Designing a nanobody against a bacterial nuclease domain

The target is a Phage-Barnase-EndoU-ColicinE5/D-RelE like nuclease 3 domain-containing protein.

Target sequence: MKMIYSIHHIPIRITDERLYHIISNHPELQNMDDEIEKTLTDPDLIQEGDFGELLAIRLYPKTPITENKYLVVVYKETKQDGFIITAYYTSMFSKRRKVIWKR

Starting nanobody, numbered sequentially along the chain: QVQLVESGGGSAQPGGSLRLSCAVSGSIYDAVAVGWFRQAPGKQRELVARIYVGFDDTNYADSVKGRFTISRDNGWNTVYLQSNSLKPEDSAVYYCNVGSIDGASGDSYKYWGQGTQVTVSS

Every structure and binding outcome here is a computed prediction, not a measurement.

Trial 1. A104G/D107E changes the binder's CDR3, where Ala104 grazes target Thr90 and Asp107 grazes target Arg97. The predicted binding outlook is positive, and this variant becomes the template, the best design so far and the basis for further changes. Gly104 lightly touches target Tyr89 and Thr90, while Glu107 stays marginal. Elsewhere, binder Tyr29 gains a backbone hydrogen bond to target His21, and binder Phe55 packs against target Arg18. Glycine may let the loop settle more comfortably, but neither change can be credited alone.

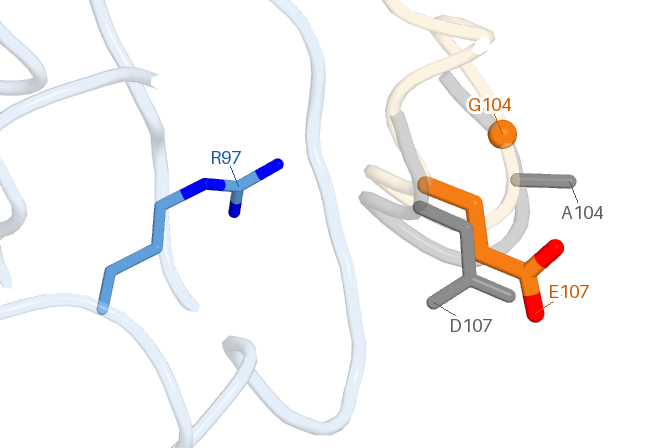
A104G/D107E is shown with target Arg97, with old side chains in gray, new ones in orange and target residues in blue. These views use one predicted model apiece and draw its polar contacts as dashes; the text counts only contacts that most of the models share.

Trial 2. D30N removes the charge from Asp30, a CDR1 residue with no steady target contact. Predicted binding is flat against the template, which stays as it is. Asn30 hydrogen-bonds to target Asn25, while binder Phe55 loses contact with target Thr15. The gain and loss may cancel, and the charge at position 30 seems to matter little.

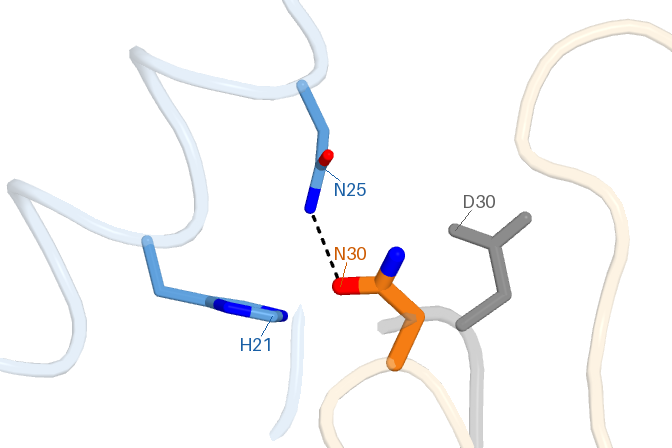
D30N is shown with target His21 and Asn25.

Trial 3. G106I places a branched side chain in CDR3, where the backbone of Gly106 hydrogen-bonds to target Arg97. Predicted binding strength is far lower than for the template. The variant has no reliable bound arrangement, so its contacts cannot be read. Glycine fits tight spaces and adopts backbone angles that isoleucine resists, and either property could matter here.

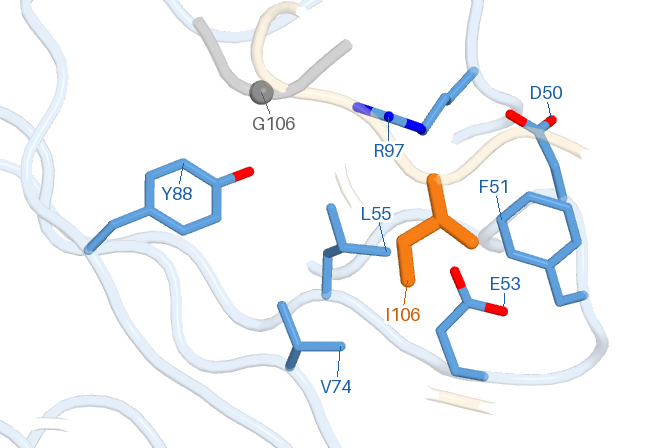
G106I is overlaid on the template's pose, with target Asp50, Phe51, Glu53, Leu55, Val74, Tyr88 and Arg97.

Trial 4. D30Q/E107Q replaces two binder acids with neutral amides. Asp30 has no steady partner, and Glu107 only brushes target Arg97. Recognition of the target is predicted to be poorer than in the template. The glutamines have much the same contacts as the acids, so the contacts do not explain the drop. Weaker attraction between position 107 and target Arg97 is possible, but that change is not tested alone.

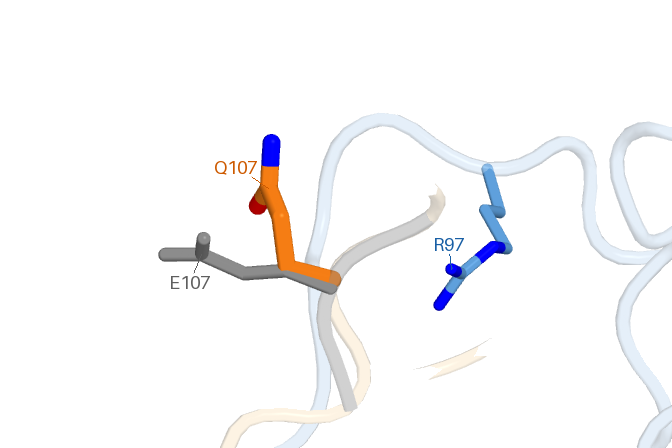
The E107Q change is shown with target Arg97.

Trial 5. V32L/G106Y enlarges two binder residues. Val32 in CDR1 rests against target Phe51 and Glu53, and Gly106 makes its backbone bond to target Arg97. The variant is computed to be far worse than the template. The binder shifts: Leu32 now lies against target Ile85 and Thr86, while Tyr106 hydrogen-bonds to target Glu53 and packs against it and Val74. Binder Asp30 reaches target Asn25, and framework residues Phe37 and Leu47 meet target Phe51. However, binder Arg50 and Tyr52 lose their hydrogen bonds to the Phe51 backbone, and binder Ile101 leaves target Val74. The added bulk probably displaces these anchors. Trial 3 casts suspicion on position 106, though Leu32 may contribute.

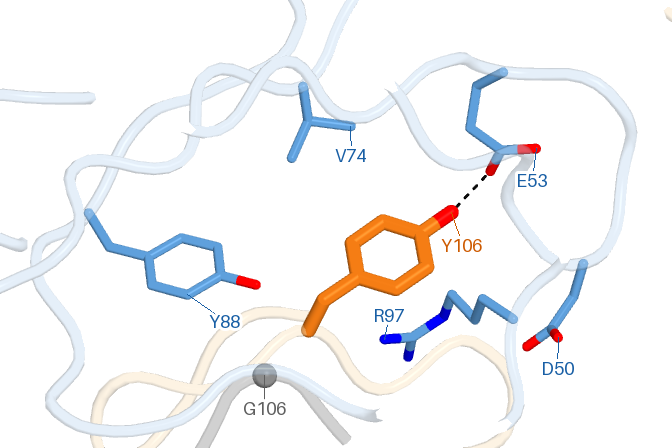
The G106Y change is shown with target Asp50, Glu53, Val74, Tyr88 and Arg97.

Trial 6. V32I adds one carbon to the binder valine that sits against target Phe51 and Glu53. The predicted outlook for binding is favorable, and V32I joins the template. Ile32 keeps those partners and also reaches target Ile85, while binder Phe55 trades target Thr15 for Ile85. Isoleucine retains valine's branching near the backbone, so it probably fills a little more hydrophobic space without disturbing the fit.

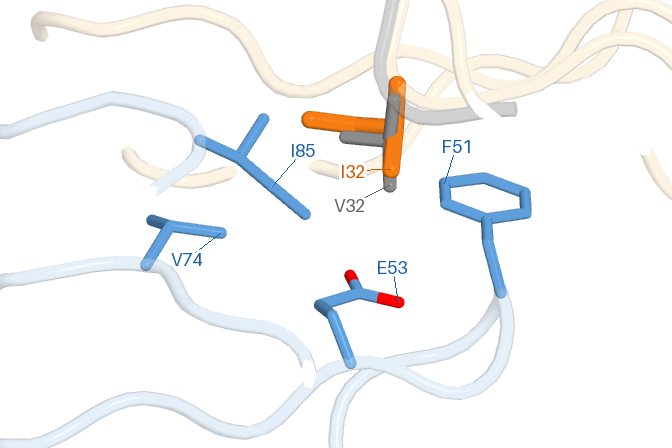
V32I is shown with target Phe51, Glu53, Val74 and Ile85.

Trial 7. F55E puts an acid in CDR2, where Phe55 packs against target Arg18, Phe83 and Ile85. Predicted binding goes up relative to the template, and the change is carried forward. Glu55 still touches target Phe83, and it packs against target Arg13 and forms a salt bridge with it. Binder Asp57 switches its own salt bridge from Arg13 to target Lys76, and binder Tyr52 gains packing on target Phe51. The likely benefit is that each acid now has its own basic partner, which outweighs the loss of the aromatic ring.

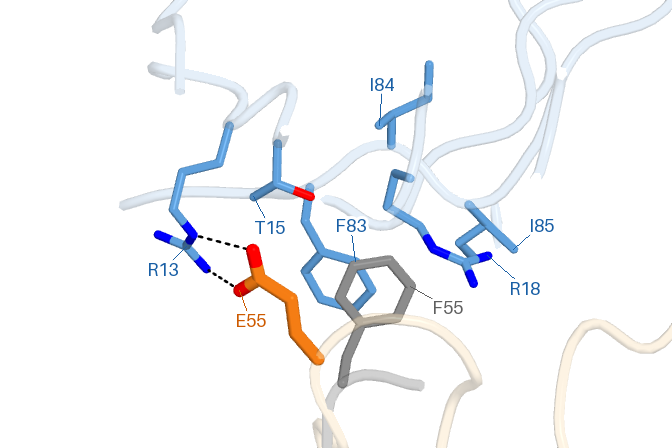
F55E is shown with target Arg13, Thr15, Arg18, Phe83, Ile84 and Ile85.

Trial 8. G106W puts the largest side chain on the CDR3 glycine whose backbone bonds to target Arg97. Binding appears far weaker than for the template in the prediction. Trp106 keeps that bond and packs against target Met92, Phe93 and Ser94. Binder Asp30 gains hydrogen bonds to target His26 and Thr86, and binder Glu107 forms a salt bridge with target Arg96. Against this, binder Ile101 loses target Val74, and binder Gly104 loses a backbone hydrogen bond that it makes to target Thr90 in the current template. Together with the isoleucine and tyrosine variants, this suggests that bulk at 106 upsets the seating of CDR3, whatever new contacts it brings.

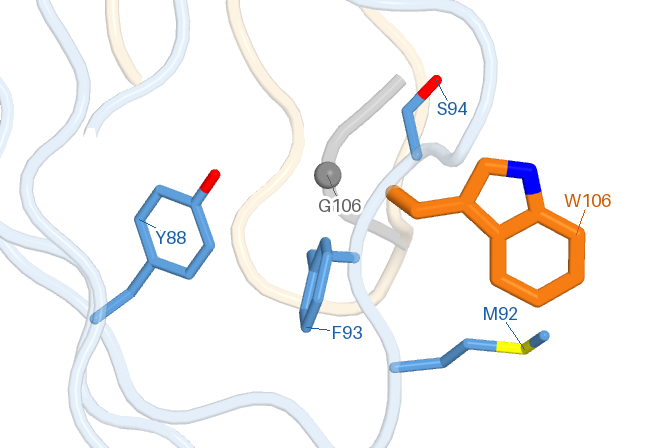
G106W is shown with target Tyr88, Met92, Phe93 and Ser94.

Trial 9. Y52W changes CDR2 Tyr52, which hydrogen-bonds to the backbone of target Phe51 and packs against Phe51, Lys76 and Phe83. Predicted recognition of the target is poorer than in the template. Trp52 keeps the packing and extends it to target Gly52, Glu53 and Ile85, but the hydrogen bond is gone. Binder Arg50 also stops packing on Phe51, and binder Asp30 loses the bond to target Asn25 that it has by now acquired in the template. A broader ring apparently cannot replace a well-placed tyrosine hydroxyl.

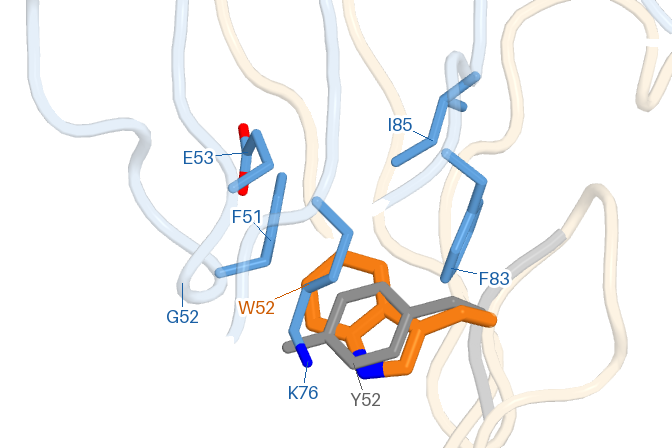
Y52W is shown with target Phe51, Gly52, Glu53, Lys76, Phe83 and Ile85.

Trial 10. D30H/Y52W alters binder Asp30, which bonds to target Asn25, and binder Tyr52, which bonds to target Phe51 and packs against it, Lys76 and Phe83. The pair is computed to be far worse than the template. His30 finds no steady partner, and Trp52 again packs broadly without the hydrogen bond. The drop exceeds that of Y52W alone, so histidine seems to add a cost. The contacts do not say why, since the bond to Asn25 is also missing in trial 9.

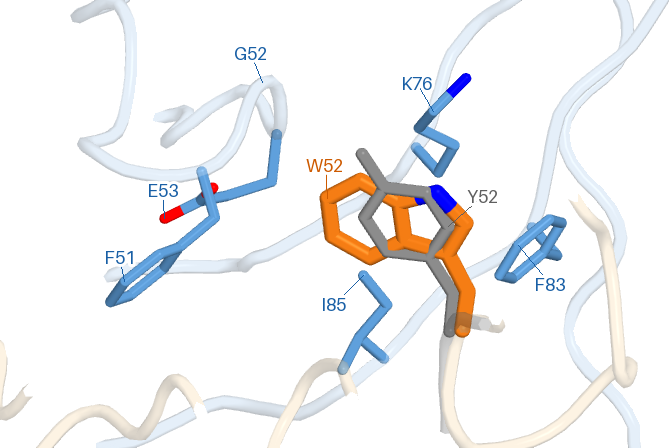
The Y52W change is shown with target Phe51, Gly52, Glu53, Lys76, Phe83 and Ile85.

Trial 11. I101L moves the branch point of CDR3 Ile101, which packs against target Val74 and Tyr88. The predicted binding outlook is negative relative to the template. Leu101 holds Val74 but loses Tyr88, and a new bond from binder Asp30 to target His26 does not make up the difference. These side chains are the same size and similarly hydrophobic, so shape is the likely explanation.

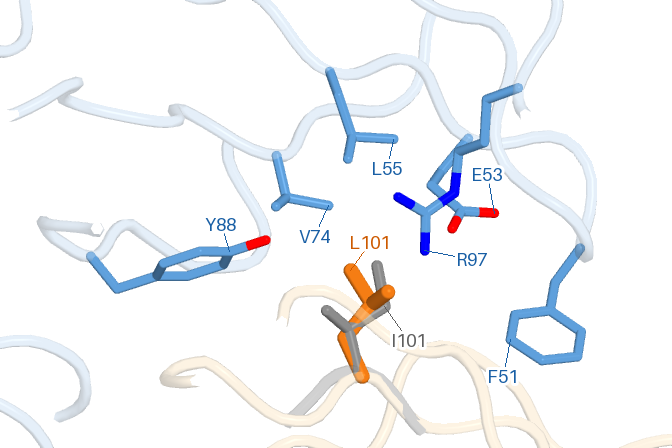
I101L is shown with target Phe51, Glu53, Leu55, Val74, Tyr88 and Arg97.

Trial 12. Y52W/I101L changes both the binder tyrosine set among target Phe51, Lys76 and Phe83 and the binder isoleucine spanning target Val74 and Tyr88. Predicted binding is sharply down against the template. Trp52 again lacks the hydrogen bond, and this time Leu101 holds Tyr88 but loses Val74. As in trial 9, binder Asp30 loses its bond to target Asn25 and binder Arg50 its packing on target Phe51. The two penalties appear to accumulate, and in neither variant does leucine span both partners.

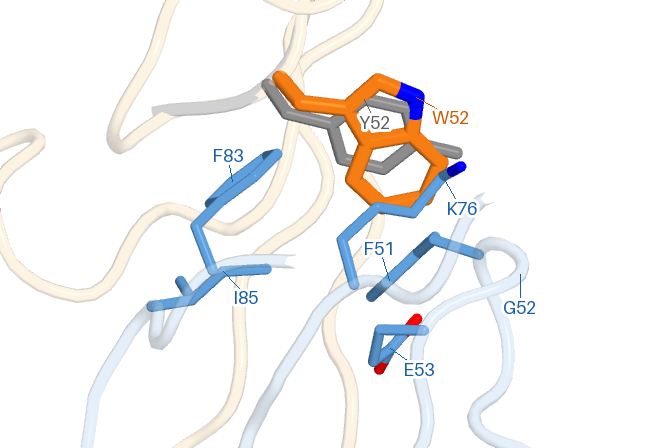
The Y52W change of this pair is shown with target Phe51, Gly52, Glu53, Lys76, Phe83 and Ile85.

Trial 13. S100T adds a methyl group to CDR3 Ser100, which only grazes target Phe51. Modelled binding strength is lower than for the template. Thr100 remains just as marginal, while binder Asp30 loses its bond to target Asn25. The local contacts offer no clear explanation, although the extra branch might subtly reshape the loop.

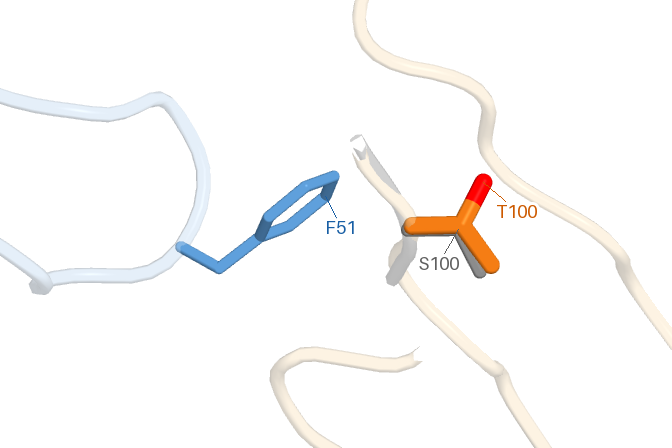
S100T is shown with target Phe51.

Trial 14. Y52R/G104Y changes CDR2 and CDR3 together. Tyr52 bonds to target Phe51 and packs against it, Lys76 and Phe83, while the backbone of Gly104 bonds to target Thr90. Predicted recognition of the target is much poorer than in the template, and no dependable bound arrangement emerges. Arginine would bring a positive charge near target Lys76, and tyrosine could crowd the loop near Thr90. Either or both may be responsible.

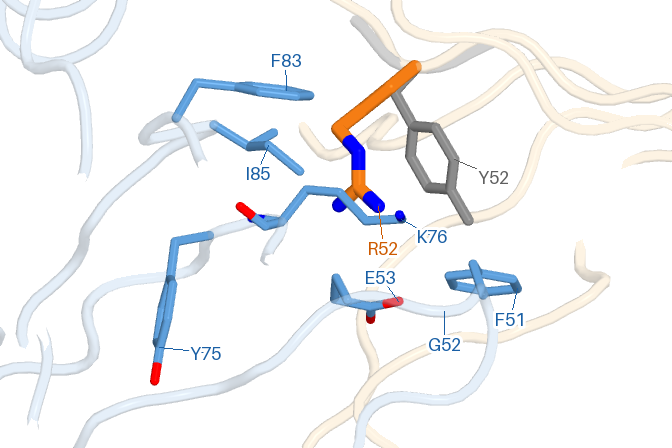
The Y52R change is overlaid on the template's pose, with target Phe51, Gly52, Glu53, Tyr75, Lys76, Phe83 and Ile85.

Trial 15. K110R exchanges one basic residue for another in CDR3, where Lys110 lies against target Phe51. The variant is computed to be about equivalent to the template, which keeps its lysine. Arg110 preserves the packing and adds a hydrogen bond to the backbone of target Asp50. Either long side chain seems able to cover the ring, and the extra bond may be worth little because it competes with water.

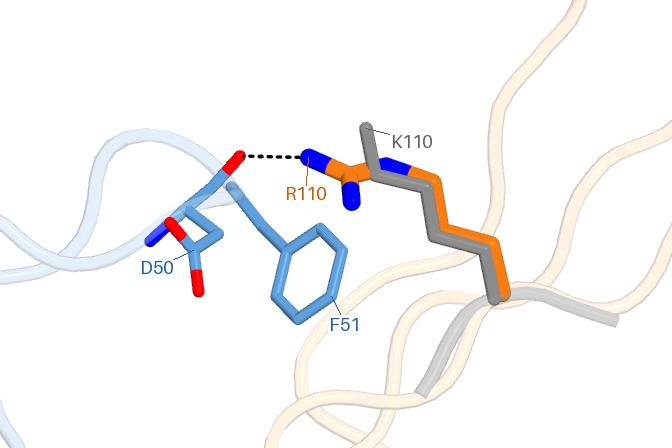
K110R is shown with target Asp50 and Phe51.

Trial 16. S108L replaces CDR3 Ser108, which hydrogen-bonds to target Asp50 and Arg97 and packs against Asp50 and Phe51. The predicted binding outlook is strongly negative relative to the template. Leu108 keeps the packing but loses the hydrogen bonds, and binder Ile32 comes away from target Phe51. Binder Asp30 gains bonds to target His26 and Thr86, and binder Lys110 meets target Asp50, without rescuing the design. A bulky hydrophobic group probably suits this charged spot poorly, whereas a small hydroxyl can link the acid and the base.

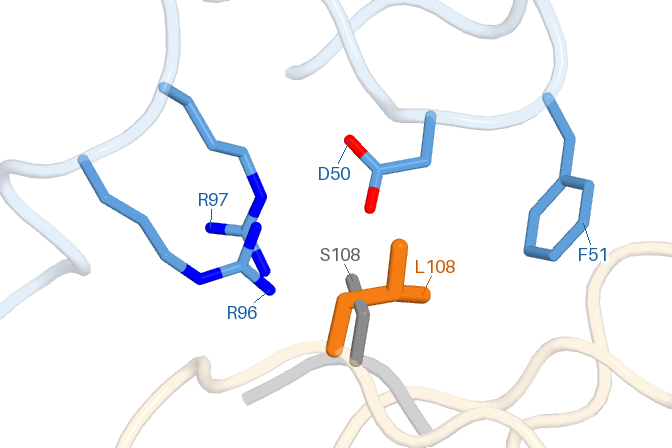
S108L is shown with target Asp50, Phe51, Arg96 and Arg97.

The best design overall is the template from trial 7, carrying V32I/F55E/A104G/D107E. It is predicted to bind far better than the starting nanobody, with a confidently modelled interface.

Final sequence: QVQLVESGGGSAQPGGSLRLSCAVSGSIYDAIAVGWFRQAPGKQRELVARIYVGEDDTNYADSVKGRFTISRDNGWNTVYLQSNSLKPEDSAVYYCNVGSIDGGSGESYKYWGQGTQVTVSS

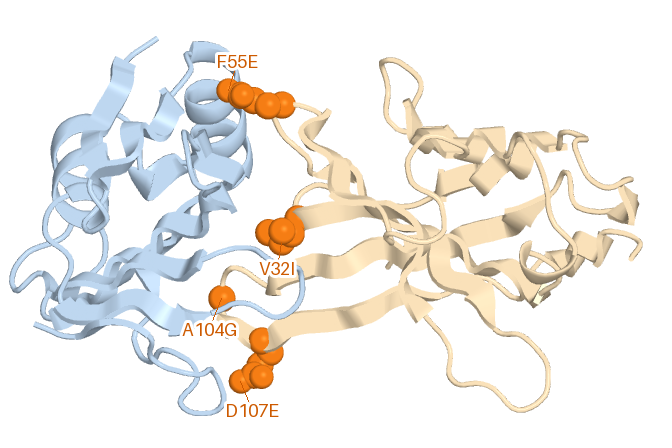
The final complex has the target in pale blue, the binder in pale orange and the side chains that differ from the start as orange spheres.

The predictions favor a binder built around target Phe51. Binder Ile32, Arg50, Tyr52, Ser108 and Lys110 all pack against it, and Arg50 and Tyr52 also hydrogen-bond to its backbone. Position 52 is best served by tyrosine, and position 32 by an isoleucine that reaches target Ile85. Position 110 accepts lysine or arginine. Nearby, the predictions favor acids at binder positions 55 and 57, paired with target Arg13 and Lys76. At the CDR1 edge, binder Tyr29 meets target His21 and Asn25, and either aspartate or asparagine at position 30 can bond to Asn25.

In CDR3, the predictions favor isoleucine at 101 to span target Val74 and Tyr88, serine at 108 to link target Asp50 and Arg97, and glycine at 106 with its backbone bonded to Arg97. Gly104, bonded to target Thr90, and Glu107 are favored as a pair, with their separate contributions unresolved. They disfavor bulk at 106, leucine at 101 or 108, threonine at 100, tryptophan at 52 and probably histidine at 30. Above all, they favor keeping the existing hydrogen bonds and close fit over adding contacts that disturb them.